# Side-chain replacements in a minibinder against LSm5

The target was the eukaryotic U6 snRNA-associated Sm-like protein LSm5.

Target sequence: MSGPVTTDTVLPLELIDQCIGSRIHIIMKDDRELVGTLRGFDDYVNMVLVDVTEYETSSDGRRVTKLDQIILNGNNITMMVPGGEIPDA

Starting binder sequence: SSSNPYKQLFFIEDKKGKNLIVVLDVKDVKSKEEFEKKLKKEVEKLLKKYGYSEKEAEKEAKKLVDEKVKGNKLVRSRQDVLLKYNEEQFKKNQ

This is the structural model for those sequences.
């Protein structure tokens, strides 16, 4: 019996590479979320994002910060969703 | 055609300090329990690939999934939104 050969077996780094130039949604280990355009990443999955909107939730509400460019350390990333937009917005 | 919003990538560091990226397809996930089981199973598979025994992989995967899902408010909130979206899509396709 052989396993299926489908697009669903794409390696994680290959999937991230396919997002270069596209919007992505990042959830960090702290209380921040980001949506931005992925410009590139390295072998340690440190990422460069441009045209970034950062969301920070606190007891006082939700803060929104616009940033032209950021560098994310891969160790601070918890979750990534290709496509970028938050569905409930 | 339309984008596939159902791929999620989780960035996980195991107890040995190894950085893992787990890809989860959440298209047919209907509950938080199902989501956690599916993520745990994918983490287990990856840990076994990197040398964990079946029992060790199960134990470590449970710990890591609990940390990433139960221990992170934003991840839980995102999954609540996804589950509501999936429920609505499932009803439309019946």

All structures and effects described here were predicted by computation, and none was measured in an experiment.

1. With F11→D, the association of the binder with the target seemed, in the prediction, to deteriorate sharply. On the binder's first strand, F11 had rested against target V45, I77 and T78 and formed a backbone hydrogen bond with T78. The binder adopted another pose, in which aspartate met target L15 instead. A small, charged side chain was probably a poor substitute for a ring on this largely nonpolar patch. The starting design remained the baseline.

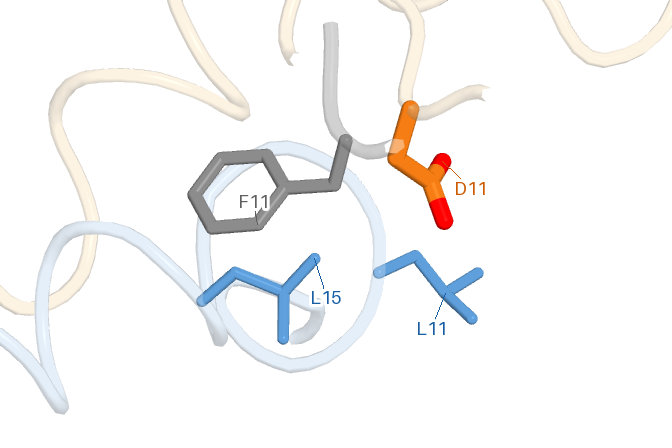
F11→D is shown near target L11 and L15, with the old side chain in gray, the new one in orange and target residues in blue. Dashes in these pictures mark polar contacts in a single prediction; the text counts only contacts that most of the models share.

2. Given K7→E, the binder was predicted to bind much worse. K7, also on the first strand, had only grazed target D8, L15, V81 and P82, yet the variant could not be placed with confidence. Reversing the charge near the acidic D8 may have introduced repulsion, although such light contacts offered little evidence.

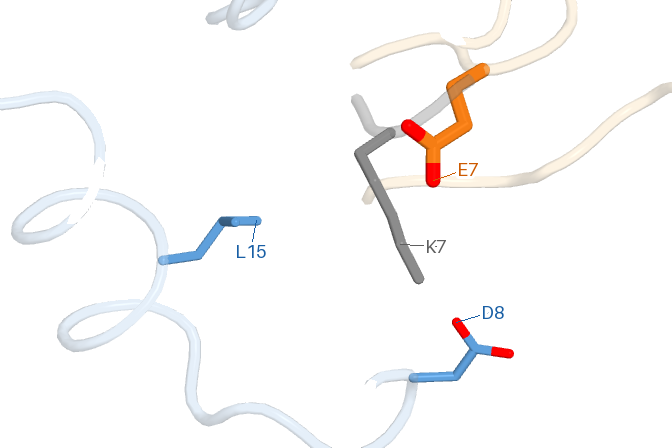
K7→E is shown with target D8 and L15.

3. For V23→L, the model expected greatly diminished binding. From the binder's second strand, V23 had leaned on target P12 and L15. Leucine turned up in a different pose, against target V45, I77, T78 and M80, and took the backbone hydrogen bond to T78 that binder F11 had made. The original site may have needed the compactness of valine as well as its nonpolar character.

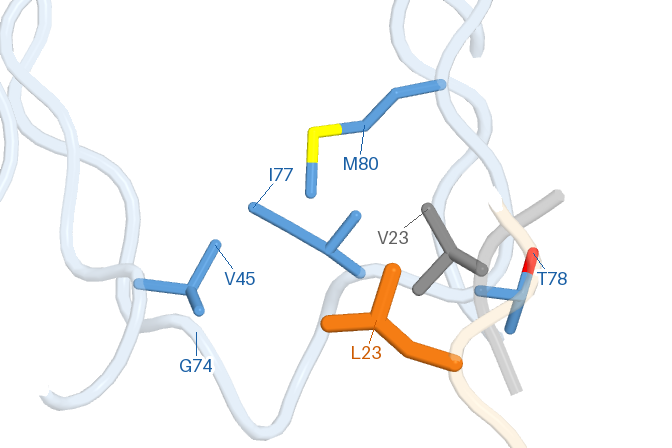
V23→L is shown with target V45, G74, I77, T78 and M80.

4. L9→M + E13→F + K68→R was expected to weaken the complex severely. Binder L9 had nestled among target L15, I16 and P82, with a backbone hydrogen bond to M80. Binder E13 had lain at the edge of target K29, and binder K68, on the second helix, had brought a like charge close to that lysine. The replacements removed a negative charge there and kept the positive one, but no reliable pose emerged, and the loss could not be assigned to any one of them.

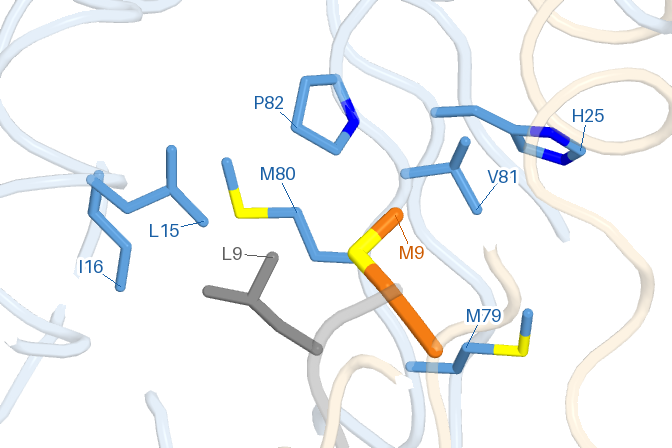
L9→M is shown with target L15, I16, M80 and P82.

5. The predicted binding outlook for Q79→L was neutral. Q79, on the binder's third helix, had only brushed target M79, and leucine found no lasting partner. Elsewhere, binder Y50 gained a hydrogen bond to target D8 and binder N72 one to the backbone of target M28, while binder L9 lost touch with target L15. With no net benefit, the baseline kept its glutamine.

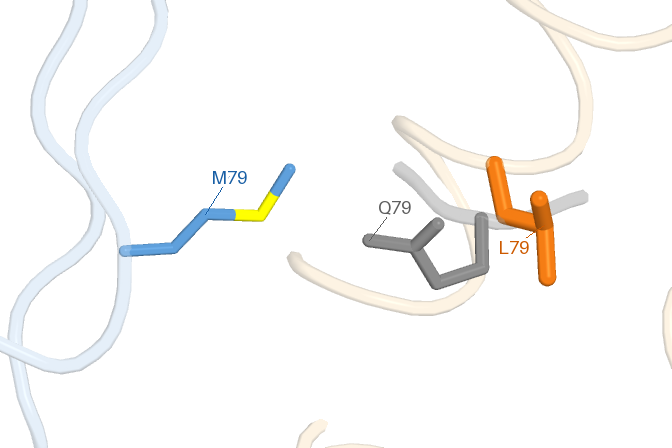
Q79→L is shown with target M79.

6. With D25→K, the modelled association appeared to deteriorate markedly. D25, on the binder's second strand, had made no persistent contact with the target, but the lysine variant had no dependable pose. The contacts did not explain this result.

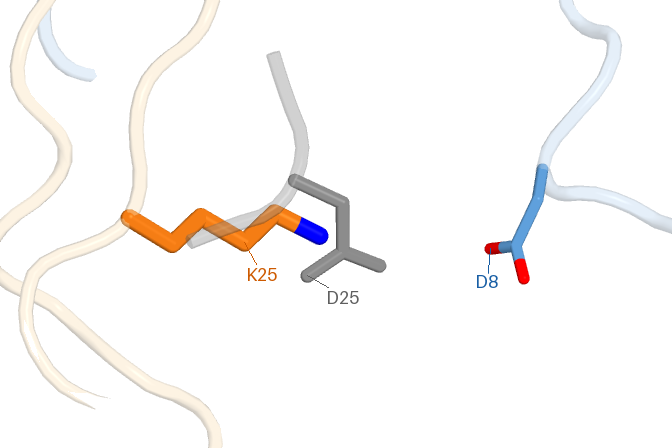
D25→K is shown with target D8.

7. A binder carrying F10→H + L74→G + R78→N was predicted to bind worse. Binder F10 had covered target M79. On the third helix, L74 had lain across target I27, D31, R32 and E33, while R78 had hydrogen-bonded to target H25 and stretched along I27 and V81. In the new pose, histidine just reached target P12, and neither glycine nor asparagine held a contact. Losing so much side-chain surface at once probably loosened both strand and helix.

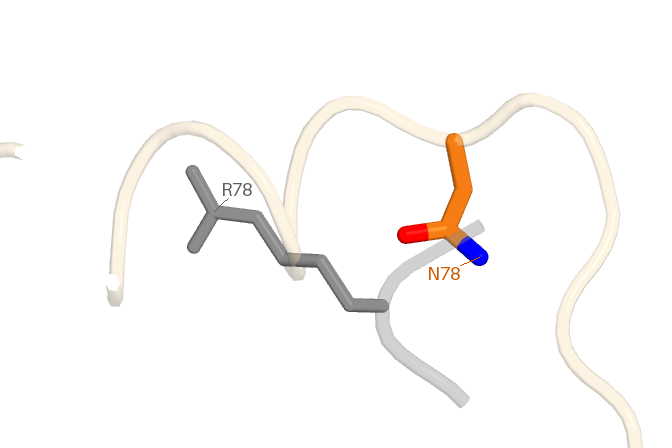
R78→N is shown with no target residue near enough to be drawn.

8. Given F11→Y + E13→R + Q79→V, the model expected diminished binding. Tyrosine preserved the contacts with target V45 and I77 and the backbone bond to T78, but otherwise traded T78 for G74. Arginine lay lightly against target S2 instead of K29, and valine had no regular partner. Binder L9 also slipped off target L15. A new bond from binder N72 to the target M28 backbone and the separation of binder K68 from target K29 evidently did not compensate.

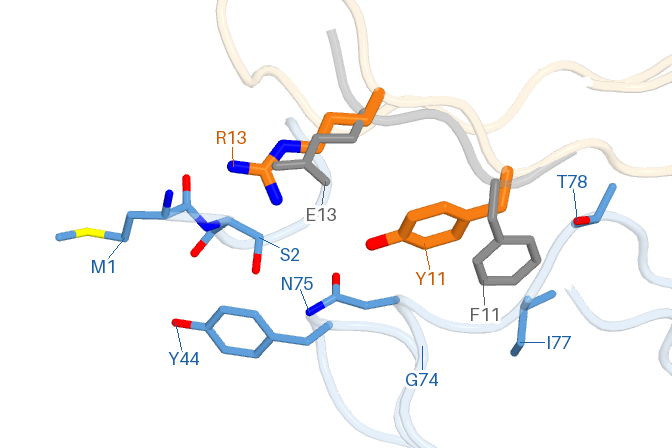
F11→Y + E13→R is shown with target S2, G74, I77 and T78.

9. D25→P + L74→M + V75→L was expected to weaken the complex. Proline, like aspartate, stayed clear of the target, and methionine retained the four target neighbors of L74. Binder V75 had bridged target I27 and M79, whereas leucine reached only M79. The shifted pose added polar contacts, including a salt bridge from binder R78 to target E33, but separated R78 from its packing against target H25 and binder L9 from target L15. The new polar contacts may have been worth less than the lost fit.

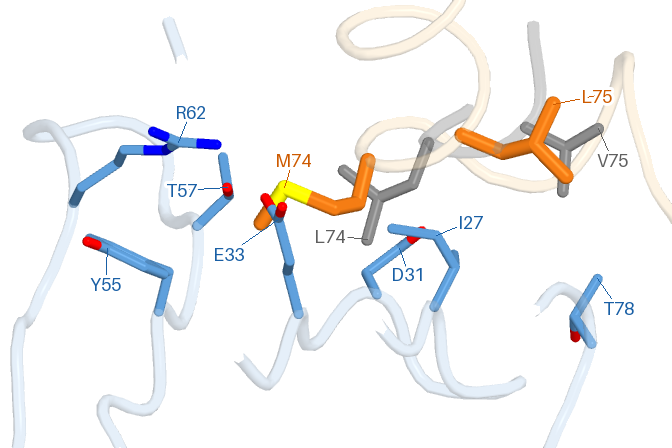
L74→M + V75→L is shown with target I27, D31 and E33.

10. For L9→M alone, the predicted outlook was strongly negative. Methionine settled against target P12, L13, I16 and V45, giving up L15, P82 and the backbone hydrogen bond to M80. As the pose shifted, binder F11 lost its packing against target T78, and binder R78 left target I27. The branched shape of leucine apparently helped keep the first strand aligned in a way that a longer, more flexible chain did not.

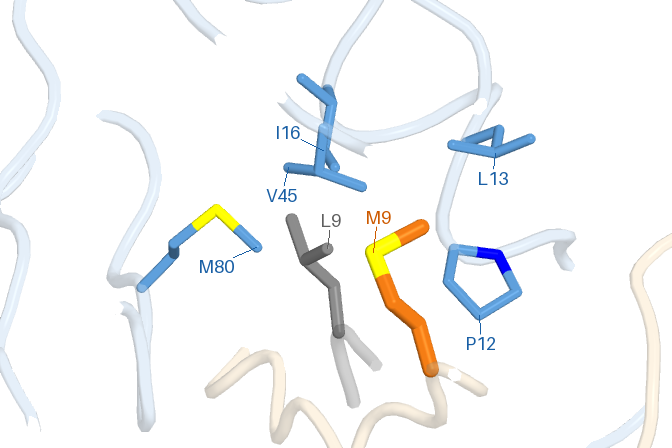
L9→M is shown with target P12, L13, I16, V45 and M80.

11. With L74→N, the computed association seemed to improve. Of leucine's four target neighbors, asparagine kept only E33, and binder N72 gained a hydrogen bond to the backbone of target M28. That bond had also appeared in unsuccessful variants, so it was unlikely to be the whole explanation. A small polar amide plausibly suited the charged target stretch of D31, R32 and E33 better than leucine did. This variant became the baseline.

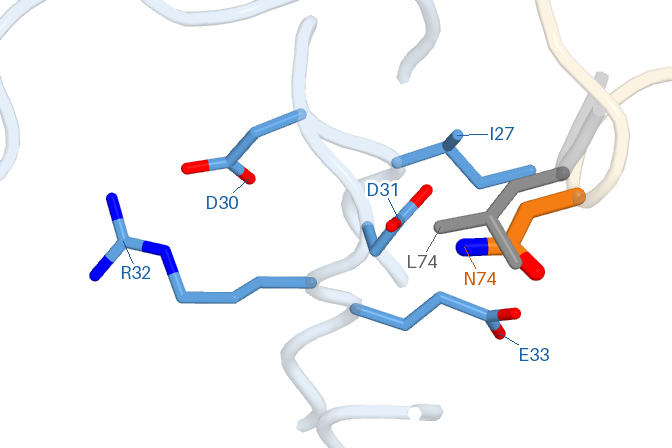
L74→N is shown with target I27, D31, R32 and E33.

12. When the new baseline was given F10→H + N72→V + R78→Q, it was predicted to bind far worse. Histidine lost target M79, and valine, with no polar side-chain group, lost the bond to the target M28 backbone. Binder R78 had hydrogen-bonded to target H25 and the G84 backbone while lying along I27 and V81; glutamine merely skimmed target P12 in a different pose. Three attachments disappeared together, so their individual importance remained unresolved.

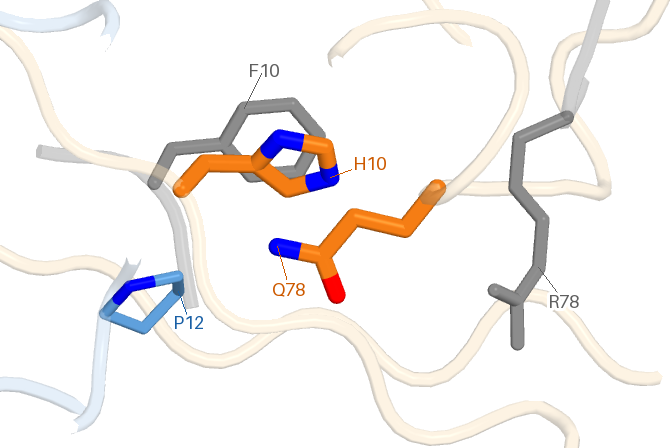
R78→Q + F10→H is shown with target P12.

13. For N72→S, the model expected reduced binding. From a binder loop, the shorter serine hydrogen-bonded to target D31 instead of the M28 backbone, and the pose shifted. New polar links formed from binder E13 to target K29, binder N19 to target N75, and binder K73 to target D31. These did not rescue the variant, which suggested that the reach of asparagine mattered more than simply adding polar contacts.

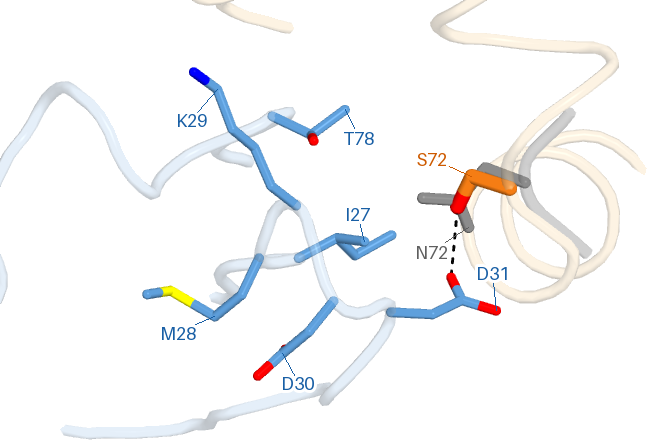
N72→S is shown with target M28, K29 and D31.

14. L9→P was expected to weaken the complex drastically. No trustworthy pose was found to succeed the one in which leucine had joined target L15, I16, M80 and P82. Proline lacks a backbone amide hydrogen and fits poorly within strands, so it probably disrupted the pairing with target M80 as well as the side-chain fit.

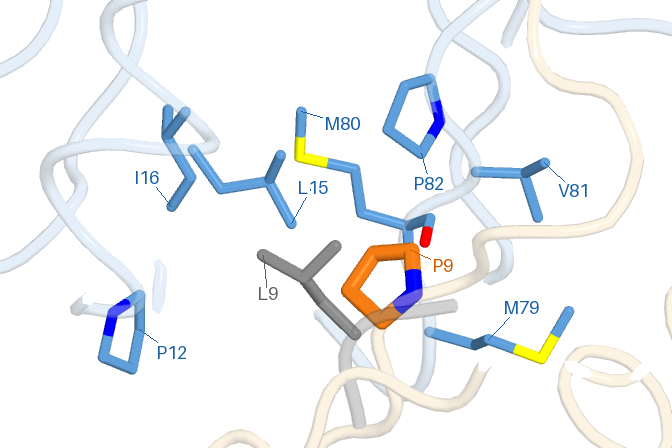
L9→P is shown with target L15, I16, M80 and P82.

15. The computed outlook for F10→S was very unfavorable. Phenylalanine had lain against target M79, and with serine the binder could not be positioned reliably. Aromatic rings sit well against methionine, and a small hydroxyl side chain presumably could not supply that surface. The ring might also have supported the binder's own fold.

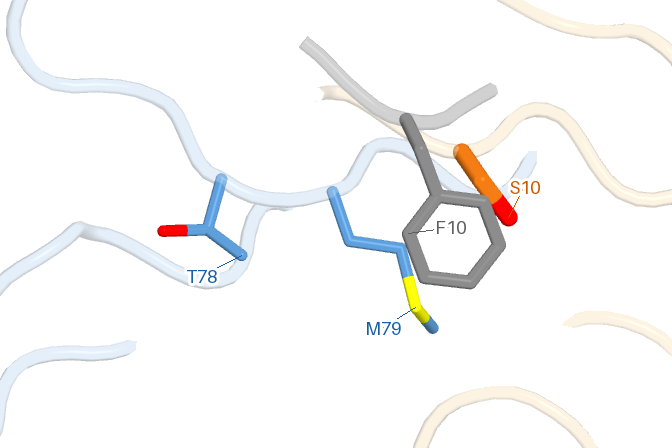
F10→S is shown with target T78 and M79.

16. With P5→Q + K73→L + L82→N, the predicted association deteriorated substantially. The original residues had made only glancing contacts: P5 with target P82, K73 with target D31 and T57, and L82 with target I86. None of their successors held a contact. The pose shifted, bringing binder N4 to target L15 and Q18 but detaching binder N72, N74 and V75 from target M28, E33 and I27, respectively. One or more of these peripheral residues may have helped position the third helix.

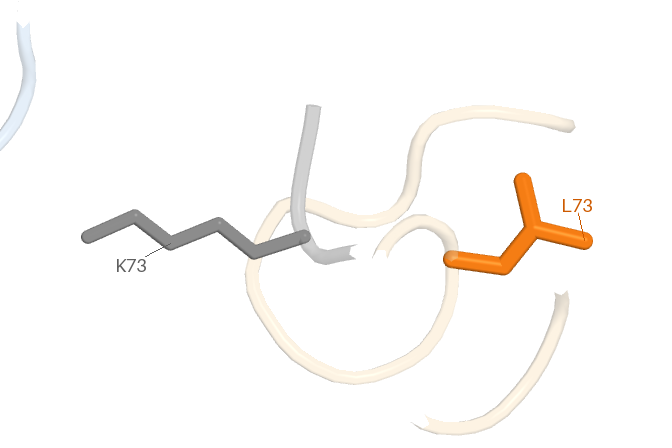
K73→L is shown with no target residue within drawing distance.

17. Given Q8→L + R78→Y, the binder was predicted to bind better. Leucine kept glutamine's contact with target M79 and added V81. Tyrosine gave up arginine's hydrogen bonds and its contact with target I27, and lay against the same M79 and V81. Binder L9 gained target P12, while binder V75 lost target M79. Strand and helix now converged on one nonpolar patch, which plausibly outweighed the lost bonds, though neither replacement was tested alone. Both joined L74→N in the baseline.

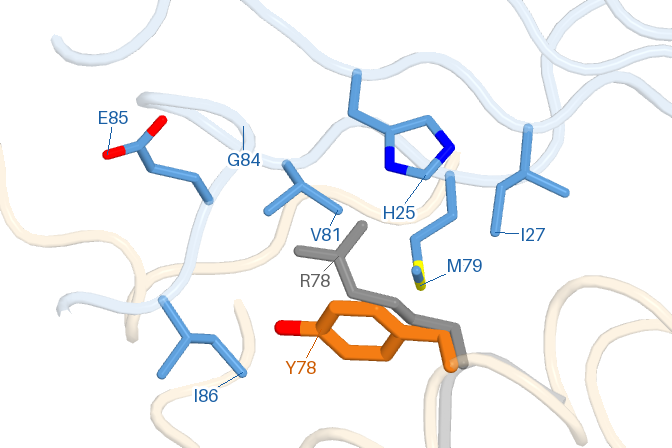
R78→Y is shown with target H25, I27, M79, V81 and I86.

18. For S3→L + V81→A + Q89→M, the model expected improved binding. Near the binder's N terminus, serine had scarcely reached target G83, whereas leucine settled against target Q18, C19 and S22. On the third helix, alanine met target I86, where valine had made no stable contact, and binder Y78 gained I86 too. Position 89 remained without a partner. Leucine may have extended the interface while alanine made room for the target's tail, but their effects were not separated. All three entered the baseline.

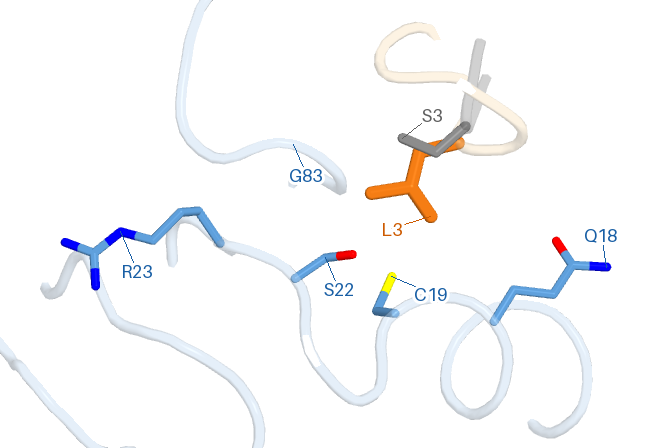
S3→L is shown with target Q18, C19, S22 and G83.

19. K7→Y + F11→Y was expected to weaken the complex greatly. K7 had been in light contact with target L15, M80 and P82; in a different pose, Y7 hydrogen-bonded to target K29 and N75. Y11 abandoned target V45, I77 and T78 for P12, L15 and a bond to the V10 backbone. Because tyrosine at position 11 had kept its site in trial 8, its hydroxyl alone was not a sufficient explanation. The baseline was retained.

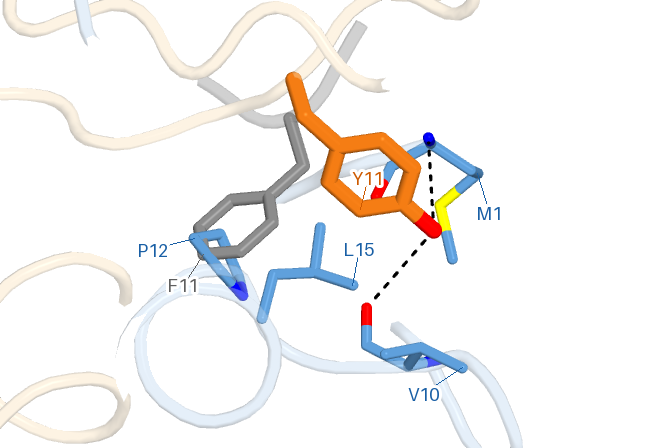
F11→Y is shown with target M1, V10, P12 and L15.

The best design overall came from trial 18 and carried S3→L + Q8→L + L74→N + R78→Y + V81→A + Q89→M. It had a confidently modelled interface and was predicted to bind far better than the starting design.

Final binder sequence: SSLNPYKLLFFIEDKKGKNLIVVLDVKDVKSKEEFEKKLKKEVEKLLKKYGYSEKEAEKEAKKLVDEKVKGNKNVRSYQDALLKYNEEMFKKNQ

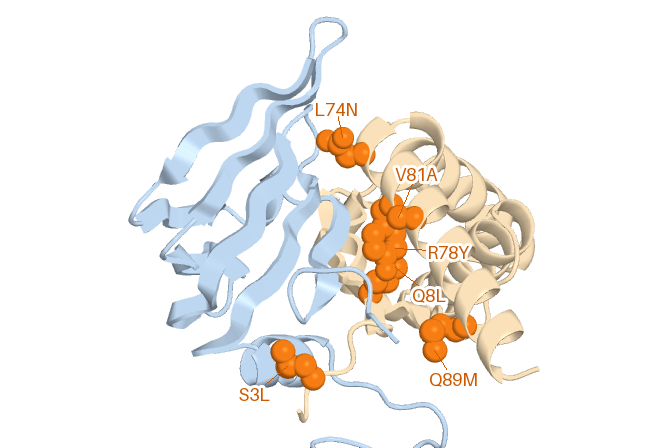
The whole final complex is shown with the target in pale blue, the binder in pale orange and side chains that differ from the start as orange spheres.

The predictions favored a binder whose first strand paired with the target backbone at T78 and M80, through binder F11 and L9. Shape mattered along this core: leucine at position 9 against target P12, I16 and P82, phenylalanine at 10 against target M79, phenylalanine at 11 against target V45 and I77, and compact valine at 23 against target P12 and L15.

Around the core, they favored nonpolar cover for target M79, V81 and I86, supplied jointly by binder L8, Y78 and A81, with binder L3 beside target Q18, C19 and S22. The target's polar edge suited asparagines, with binder N72 bonding to the M28 backbone and binder N74 lying beside E33. In the final model, N74 also bonded to the target D31 backbone, binder K73 formed a salt bridge with D31, and binder V75 rested on target I27.

The predictions argued against methionine or proline at binder position 9, small polar or charged residues at 10 and 11, leucine at 23, serine at 72, and charge reversals at 7 and 25. Added contacts were favored when the strand pairing survived, and none made up for a displaced pose.